Researcher: The target is magnesium-dependent phosphatase-1 from Neocopepoda, possibly a single domain of it, and the binder is a 63-residue helical miniprotein. Here are the two chains.
Target sequence: MANRLPSAMVFDLDGCVWDPEMYELWGSGGAPFTQQSNGDLLDRSKQRVVLMGDVRNIMKEFKLDPKWKGTTISIASRCDEPSWAAECIKKFQVGEGLTLDHVFDSNTREIYKGCKSGHLKTIARKTGFDLKDMMFFDNEYGNCQTVAKMGVTTVYTPNGVTREVFENGLSNFPTIDGTILGPKKRAGKW
Starting design: MKQYTAAEKAAIIRGFLRRLREMRKARGDMPKEEFDRLLAEGKEAVVKFLETGDIDYLEDFFR

Backbone model:
Amino acid sequence: MANRLPSAMVFDLDGCVWDPEMYELWGSGGAPFTQQSNGDLLDRSKQRVVLMGDVRNIMKEFKLDPKWKGTTISIASRCDEPSWAAECIKKFQVGEGLTLDHVFDSNTREIYKGCKSGHLKTIARKTGFDLKDMMFFDNEYGNCQTVAKMGVTTVYTPNGVTREVFENGLSNFPTIDGTILGPKKRAGKW
Amino acid sequence: MKQYTAAEKAAIIRGFLRRLREMRKARGDMPKEEFDRLLAEGKEAVVKFLETGDIDYLEDFFR
Repeated sequence: MANRLPSAMVFDLDGCVWDPEMYELWGSGGAPFTQQSNGDLLDRSKQRVVLMGDVRNIMKEFKLDPKWKGTTISIASRCDEPSWAAECIKKFQVGEGLTLDHVFDSNTREIYKGCKSGHLKTIARKTGFDLKDMMFFDNEYGNCQTVAKMGVTTVYTPNGVTREVFENGLSNFPTIDGTILGPKKRAGKW
Repeated sequence: MKQYTAAEKAAIIRGFLRRLREMRKARGDMPKEEFDRLLAEGKEAVVKFLETGDIDYLEDFFR
């Protein structure tokens, strides 16, 4: 079935959807976040938070392209500041008057500590979807290993969700044998 | 002893926490619980730097 779409597409946040990690803003204070005309956010001390890769356009497409109407767009995140993440979701514009808040399913925003296997199982339980019909994006290779072993099509996104890794993931959906899609993990970066 | 403005402290702390993030990425086999512990220790170091102005709480973290 080369052309079917996932029932759910599950995204990590920090380092996958946006940069920086929310904990990197501990010294500058984080919330409140202020929208900028270029689509960035600034924390209360003017530190930038930016959407990575092609996330802005990909998220807009999830809402505007009819082919995605049957796909749930979900979050699986271990973010250290869940309230800051929630504010960024509400405030990041993706075009056409849409924000990330319009795109992410309100019932499947799993933001808490713990192994990502727990996040994915919770999303599957809430939706009734089989893990084999889900897709997962994460910039942390260890999280990718954990989730791929569960039989979820998994894409490693070390530079966030670029168009290239997104389309490569889709063209190889489903891949449920534990193979991790995307660029090779870089070893020994010192 | 050097004194830092609020803006300088924010930049120093962001660089410090980004260094922890990069250590995590370089050691891709680090268990999540180990990084959670390191990050909690890093947060404590950040608090001590903010309370005292003493950058050694951050610089000595990696030694």
Which surface does the binder cover?

Modeller: Two binder helices lie over the target's Tyr23-Glu24-Leu25 helix and the loops beside it. Trp26, Gly27 and Ser28 offer an aromatic face and a tight, polar turn. Asp19, Glu21, Glu24, Glu81 and Glu140 make much of the site acidic, while Arg78 and Lys113 form a basic patch. Structures and binding effects alike are computed, read from a prediction model's scoring of the interface, and nothing here is measured.

Researcher: Start with R14L, in the first helix. What does Arg14 do?

Modeller: The binder's Arg14 lies against the target's Pro20 and Glu24 and hydrogen-bonds to Gln47. The mutant is strongly disfavored by the calculation, so the working design keeps Arg14. The model finds no reliable placement for Leu14. Probably leucine, with neither charge nor hydrogen-bonding groups, is a poor substitute beside Glu24 and Gln47.

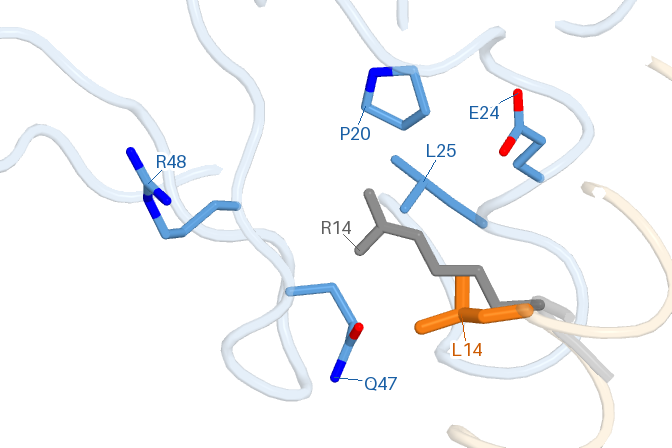
R14L in close-up, with the old side chain gray, the new one orange and the target's Pro20, Glu24, Leu25, Gln47 and Arg48 blue. Each close-up shows one of several predicted models, with close polar atoms joined by dashes; some don't hold up in repeat predictions, and the text doesn't count them.

Researcher: Next, a double mutant further along that helix: R21P with E22Q.

Modeller: Arg21 forms salt bridges with the target's Asp19 and Glu24 and rests on Glu21 and Tyr23. Its neighbor Glu22 has no steady contact. Together the replacements rank far worse, and neither is kept. No trustworthy pose emerges for either residue. Proline tends to break helices and carries no charge, which may explain much of the loss, though the pair is not separated.

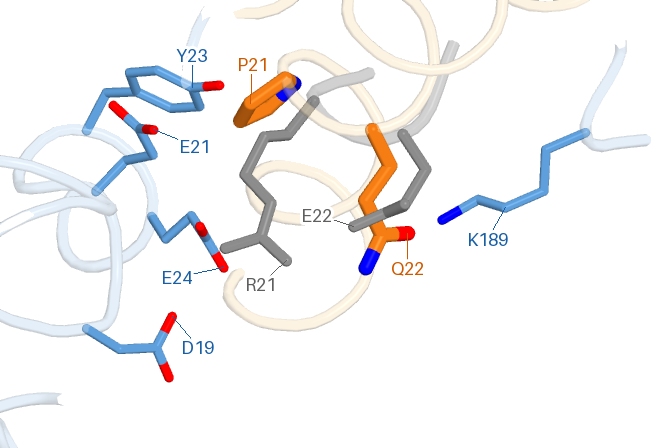
R21P and E22Q in close-up, with the target's Asp19, Glu21, Tyr23, Glu24 and Lys189.

Researcher: And R24K combined with D36N, one replacement in each helix?

Modeller: Arg24 pairs with the target's Glu140, and Asp36 bridges to Arg78 and Lys113. With both changed, the modelled interface deteriorates, and the working design stays as it is. Lys24 still pairs with Glu140, whereas Asn36 holds no steady contact. The lost negative charge beside two basic residues is the likelier cause, but the two are only tested together.

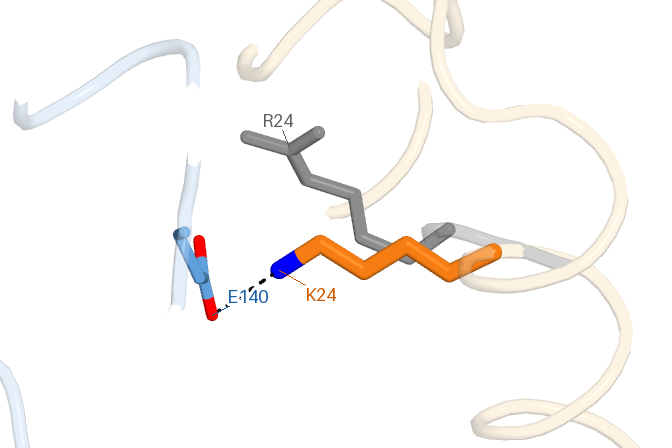
The R24K replacement in close-up, with the target's Glu140.

Researcher: What about R18A, in the first helix?

Modeller: Arg18 makes salt bridges with the target's Asp19 and Glu24 and lies along Glu24. Even so, the mutant is favored by the calculation, and Ala18 joins the working design. Alanine itself touches nothing steadily. The pose shifts: Arg21 and Arg24 now rest on the target's Trp190, and Arg21 hydrogen-bonds to Tyr23, but Arg21 loses its bridge to Asp19. Arg18 may be partly redundant, since Arg21 still serves Glu24.

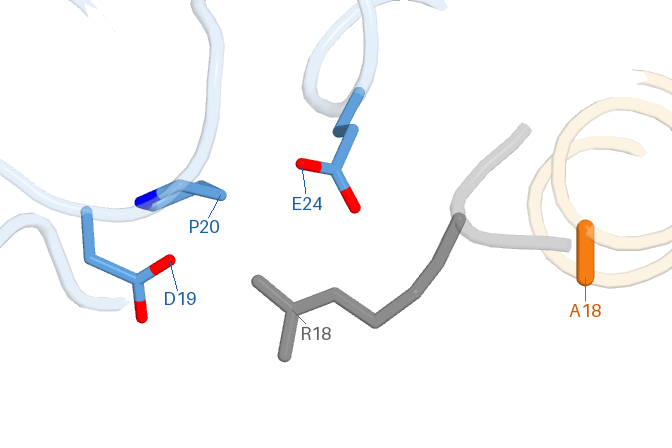
R18A in close-up, with the target's Asp19, Pro20 and Glu24.

Researcher: Now A10H, near the start of that helix.

Modeller: Ala10 only grazes the target's Gly27 and Ser28. The histidine mutant is predicted to bind far more weakly, so Ala10 remains. His10 has no dependable pose, which leaves little to interpret; a bulky ring may simply be hard to seat against this turn.

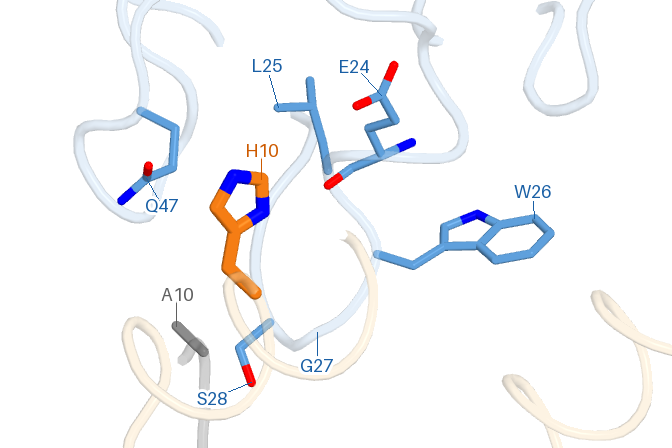
A10H in close-up, with the target's Glu24, Leu25, Trp26, Gly27, Ser28 and Gln47.

Researcher: Moving to the second helix, how does K43P do?

Modeller: Lys43 packs against the target's Trp26 and forms a salt bridge with Glu81. Replacing it makes the modelled interface much worse, and Lys43 is retained. Pro43 cannot be placed with confidence. The replacement removes the positive charge and puts a helix breaker inside a helix, and either could be responsible.

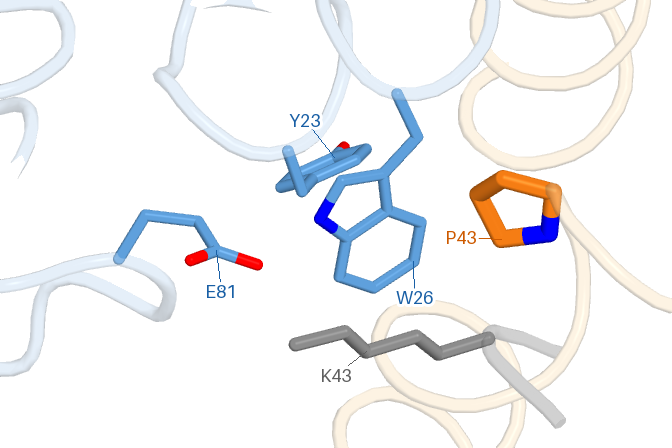
K43P in close-up, with the target's Tyr23, Trp26 and Glu81.

Researcher: Try R24K again, this time with K32I.

Modeller: Arg24 bridges to the target's Glu140 and touches Trp190. Lys32 also pairs with Glu140 but sits close to Arg78, a like charge. The double mutant ranks about level with the working design, and neither replacement is adopted. Lys24 pairs with Glu21 and Glu140 and packs on Glu21 and Tyr23, while Ile32 keeps only its packing on Arg78. In the shifted pose Leu50 reaches Gly27, but Arg21 and Lys25 leave Trp190. Gains and losses may roughly cancel.

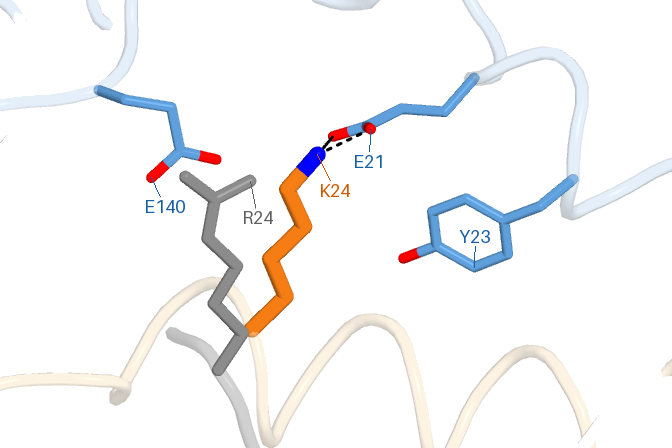
The R24K replacement in close-up, with the target's Glu21, Tyr23 and Glu140.

Researcher: Then L50Q, late in the second helix?

Modeller: Leu50 has no steady contact with the target. The mutant ranks better, and Gln50 is carried forward. Gln50 has no steady contact either, so nothing at this position explains the result. Elsewhere the pose moves: Ala10 meets Gly27, Ile13 meets Trp26, and Arg14's side chain hydrogen-bonds to the backbone of Gly27. Arg21 gives up its contacts with Tyr23 and Trp190.

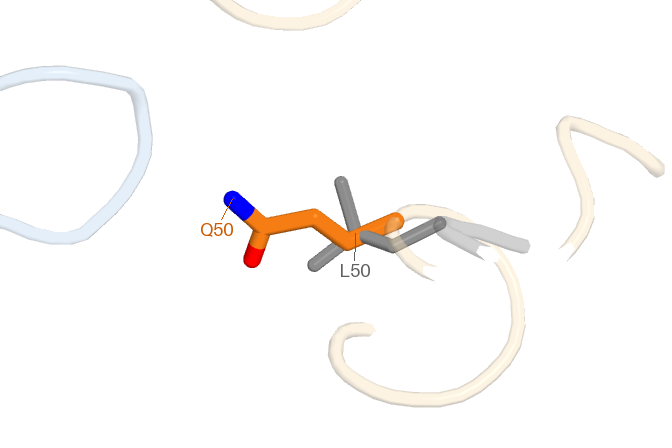
L50Q in close-up, where no target residue is near enough to be drawn.

Researcher: Back to position 43, with an aromatic this time: K43Y.

Modeller: In the current pose Lys43 packs on the target's Tyr23, Trp26 and Asp80 and pairs with Asp80, though Lys113 is an unhelpful like charge nearby. The calculation disfavors the mutant heavily, and lysine stays. Tyr43 gets no reliable pose. Tyrosine could in principle stack on aromatics, but it cannot replace the positive charge facing Asp80, a probable reason for the drop.

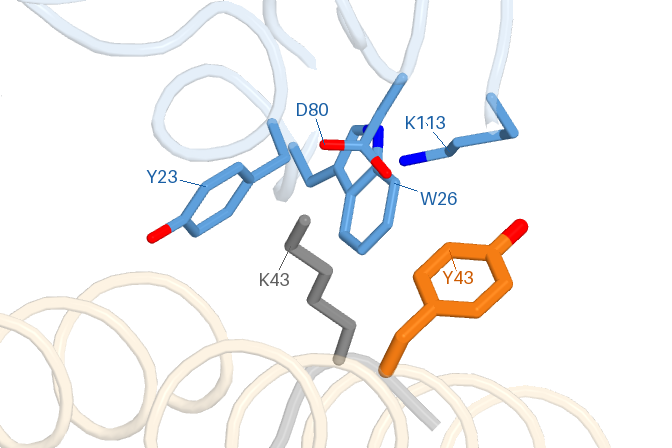
K43Y in close-up, with the target's Tyr23, Trp26, Asp80 and Lys113.

Researcher: And R14P?

Modeller: Arg14 now hydrogen-bonds to the backbone of the target's Gly27 and to Ser28 and Ser45. The proline mutant is predicted to bind more weakly, and it is set aside. Pro14 scarcely meets Trp26, and Ala10 loses Gly27. As with leucine here, the arginine's polar contacts have no replacement.

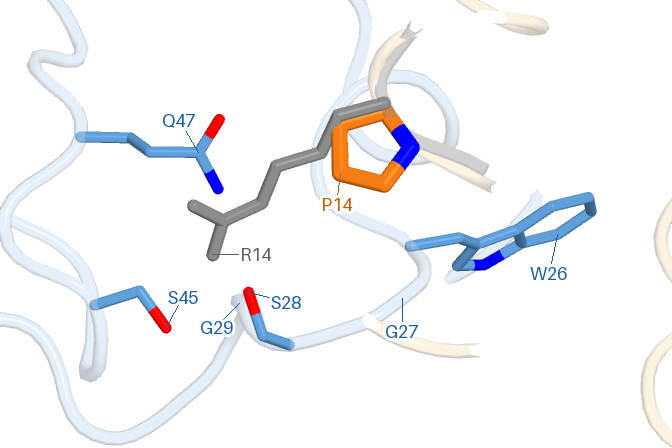
R14P in close-up, with the target's Trp26, Gly27, Ser28, Gly29, Ser45 and Gln47.

Researcher: L38I looks conservative. Does Leu38 touch the target?

Modeller: Not steadily, and neither does Ile38. Yet the mutant ranks far worse, so Leu38 stays. The pose shifts: Lys32 pairs with Glu140, Phe35 packs on Tyr23 and Asp36 on Lys113, while Ala10 and Arg14 lose Gly27 and Ile13 loses Trp26. Those losses accompany the result, but the contacts don't show why so small a change should cause it.

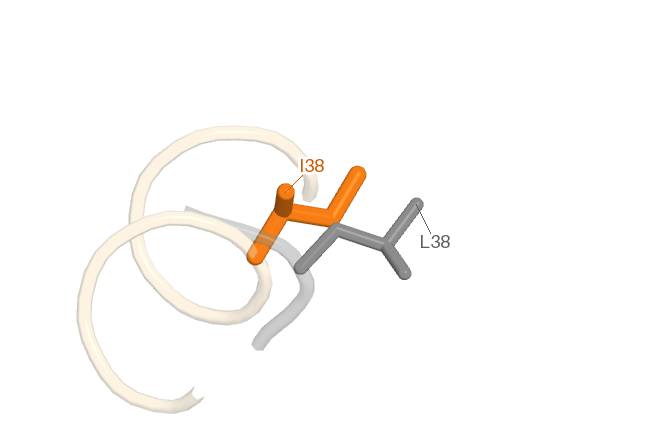
L38I in close-up, where no target residue is near enough to be drawn.

Researcher: Another small one is I13L, in the first helix.

Modeller: Ile13 packs on the target's Trp26 and Gly27. Swapping in leucine is strongly disfavored, and Ile13 is kept. Leu13 holds Gly27 but not Trp26. Nearby, Ala10 loses Gly27, and Arg14 loses its hydrogen bonds to Gly27 and Ser45. The two side chains are equally greasy, so shape, rather than polarity, probably matters.

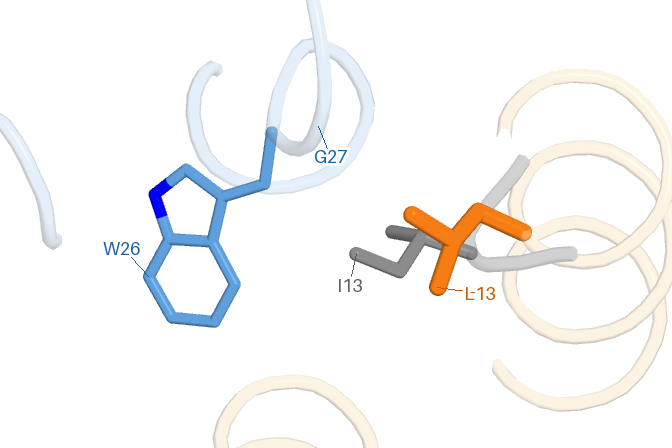
I13L in close-up, with the target's Trp26 and Gly27.

Researcher: What happens with K32N, at the start of the second helix?

Modeller: Lys32 packs on the target's Gly142 but sits near the like charge of Arg78. Here the modelled interface improves, and Asn32 enters the working design. It hydrogen-bonds to Arg78 and Asn143 and packs on Arg78. Asparagine plausibly helps by removing the charge clash while staying polar; isoleucine, tried only alongside R24K, removes the charge but cannot hydrogen-bond. The pose also shifts, with Arg14 returning to Pro20 and Gln47.

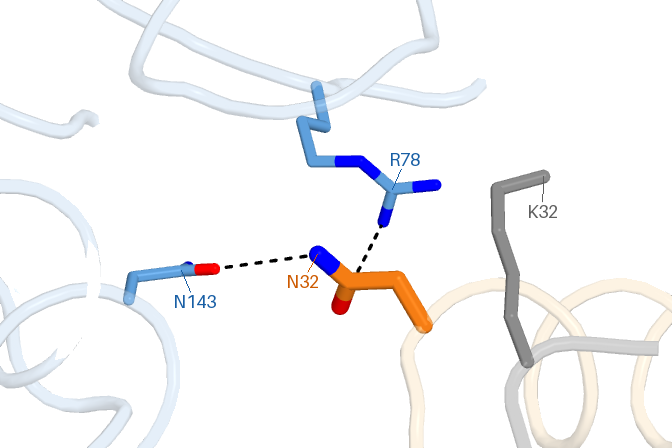
K32N in close-up, with the target's Arg78 and Asn143.

Researcher: Now R21W, facing the acidic side.

Modeller: Arg21 packs on the target's Glu21 and Glu24 and pairs with Glu24. The tryptophan mutant falls far behind, and Arg21 remains. Trp21 makes only slight contact with Tyr23 and Glu140. Lys43 gains a bridge to Glu81, but a neutral ring cannot answer the acidic residues as arginine does, which probably costs more.

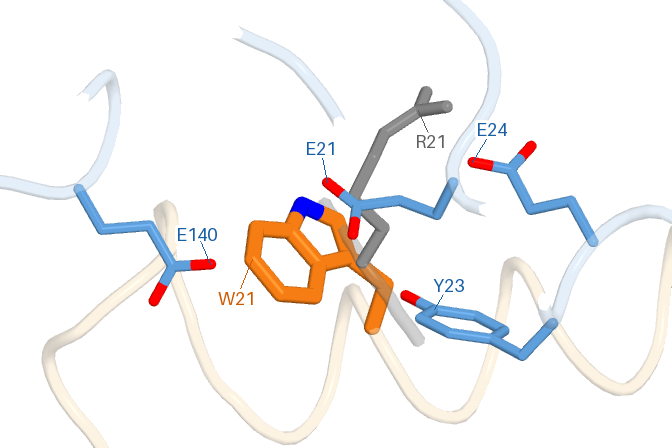
R21W in close-up, with the target's Glu21, Tyr23, Glu24 and Glu140.

Researcher: Finally a pair: A10Q with G28P, the latter in the loop between the helices.

Modeller: Ala10 packs on the target's Ser28, and Gly28 just brushes Gly142 and Lys185. The double mutant is predicted to bind more tightly, and both replacements are carried forward. Gln10's side chain hydrogen-bonds to the backbone of Trp26 and Ser28, and it packs on Gly27, Ser28 and Gln47. Pro28 packs on Lys185. Gln10's polar reach probably suits this turn, but the pair isn't split, so Pro28 may contribute too.

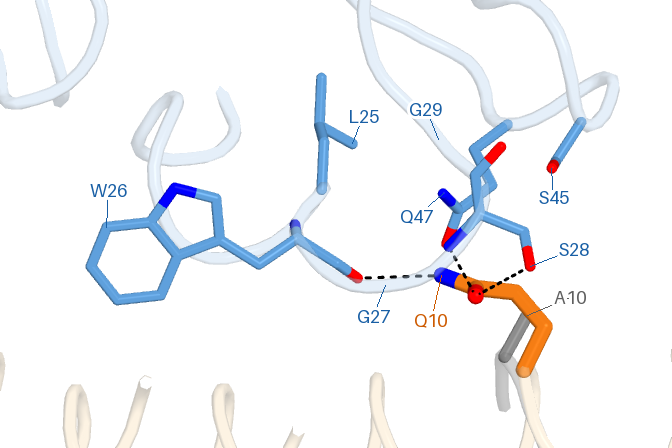
The A10Q replacement in close-up, with the target's Leu25, Trp26, Gly27, Ser28, Gly29, Ser45 and Gln47.

Researcher: So which design stands at the end?

Modeller: The one carrying R18A, L50Q, K32N, A10Q and G28P, which ranks far better than the start, with a confidently predicted interface.
Final design: MKQYTAAEKQAIIRGFLARLREMRKARPDMPNEEFDRLLAEGKEAVVKFQETGDIDYLEDFFR

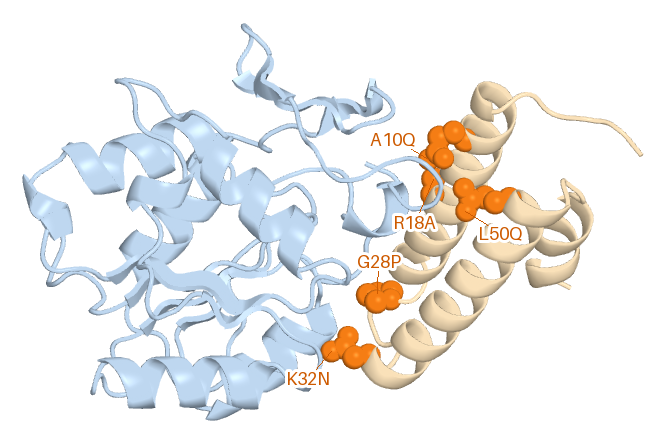
The whole complex, target pale blue and binder pale orange, with the side chains that differ from the start as orange spheres.

Researcher: What does this target want from a binder?

Modeller: The predictions favor positive charge facing the acidic residues: arginine at 14 and 21, and lysine at 43. Position 24 seems to accept arginine or lysine, though lysine is tried only in pairs. More charge isn't always better, as alanine at 18 shows. Opposite Arg78 and Lys113, they favor asparagine at 32 and probably aspartate at 36, whose loss is tested only alongside R24K. Around Trp26 to Ser28, isoleucine suits 13, and glutamine looks promising at 10, with its share of the credit unsettled. Phe35 and Leu39 cover Tyr23, and Leu39 also covers Trp26, but neither is tested. What to avoid is proline at 14 or 43, probably also at 21, and uncharged side chains where arginine or lysine meets acid. Positions 38 and 50 add a caution: residues without steady contacts can still shift the prediction.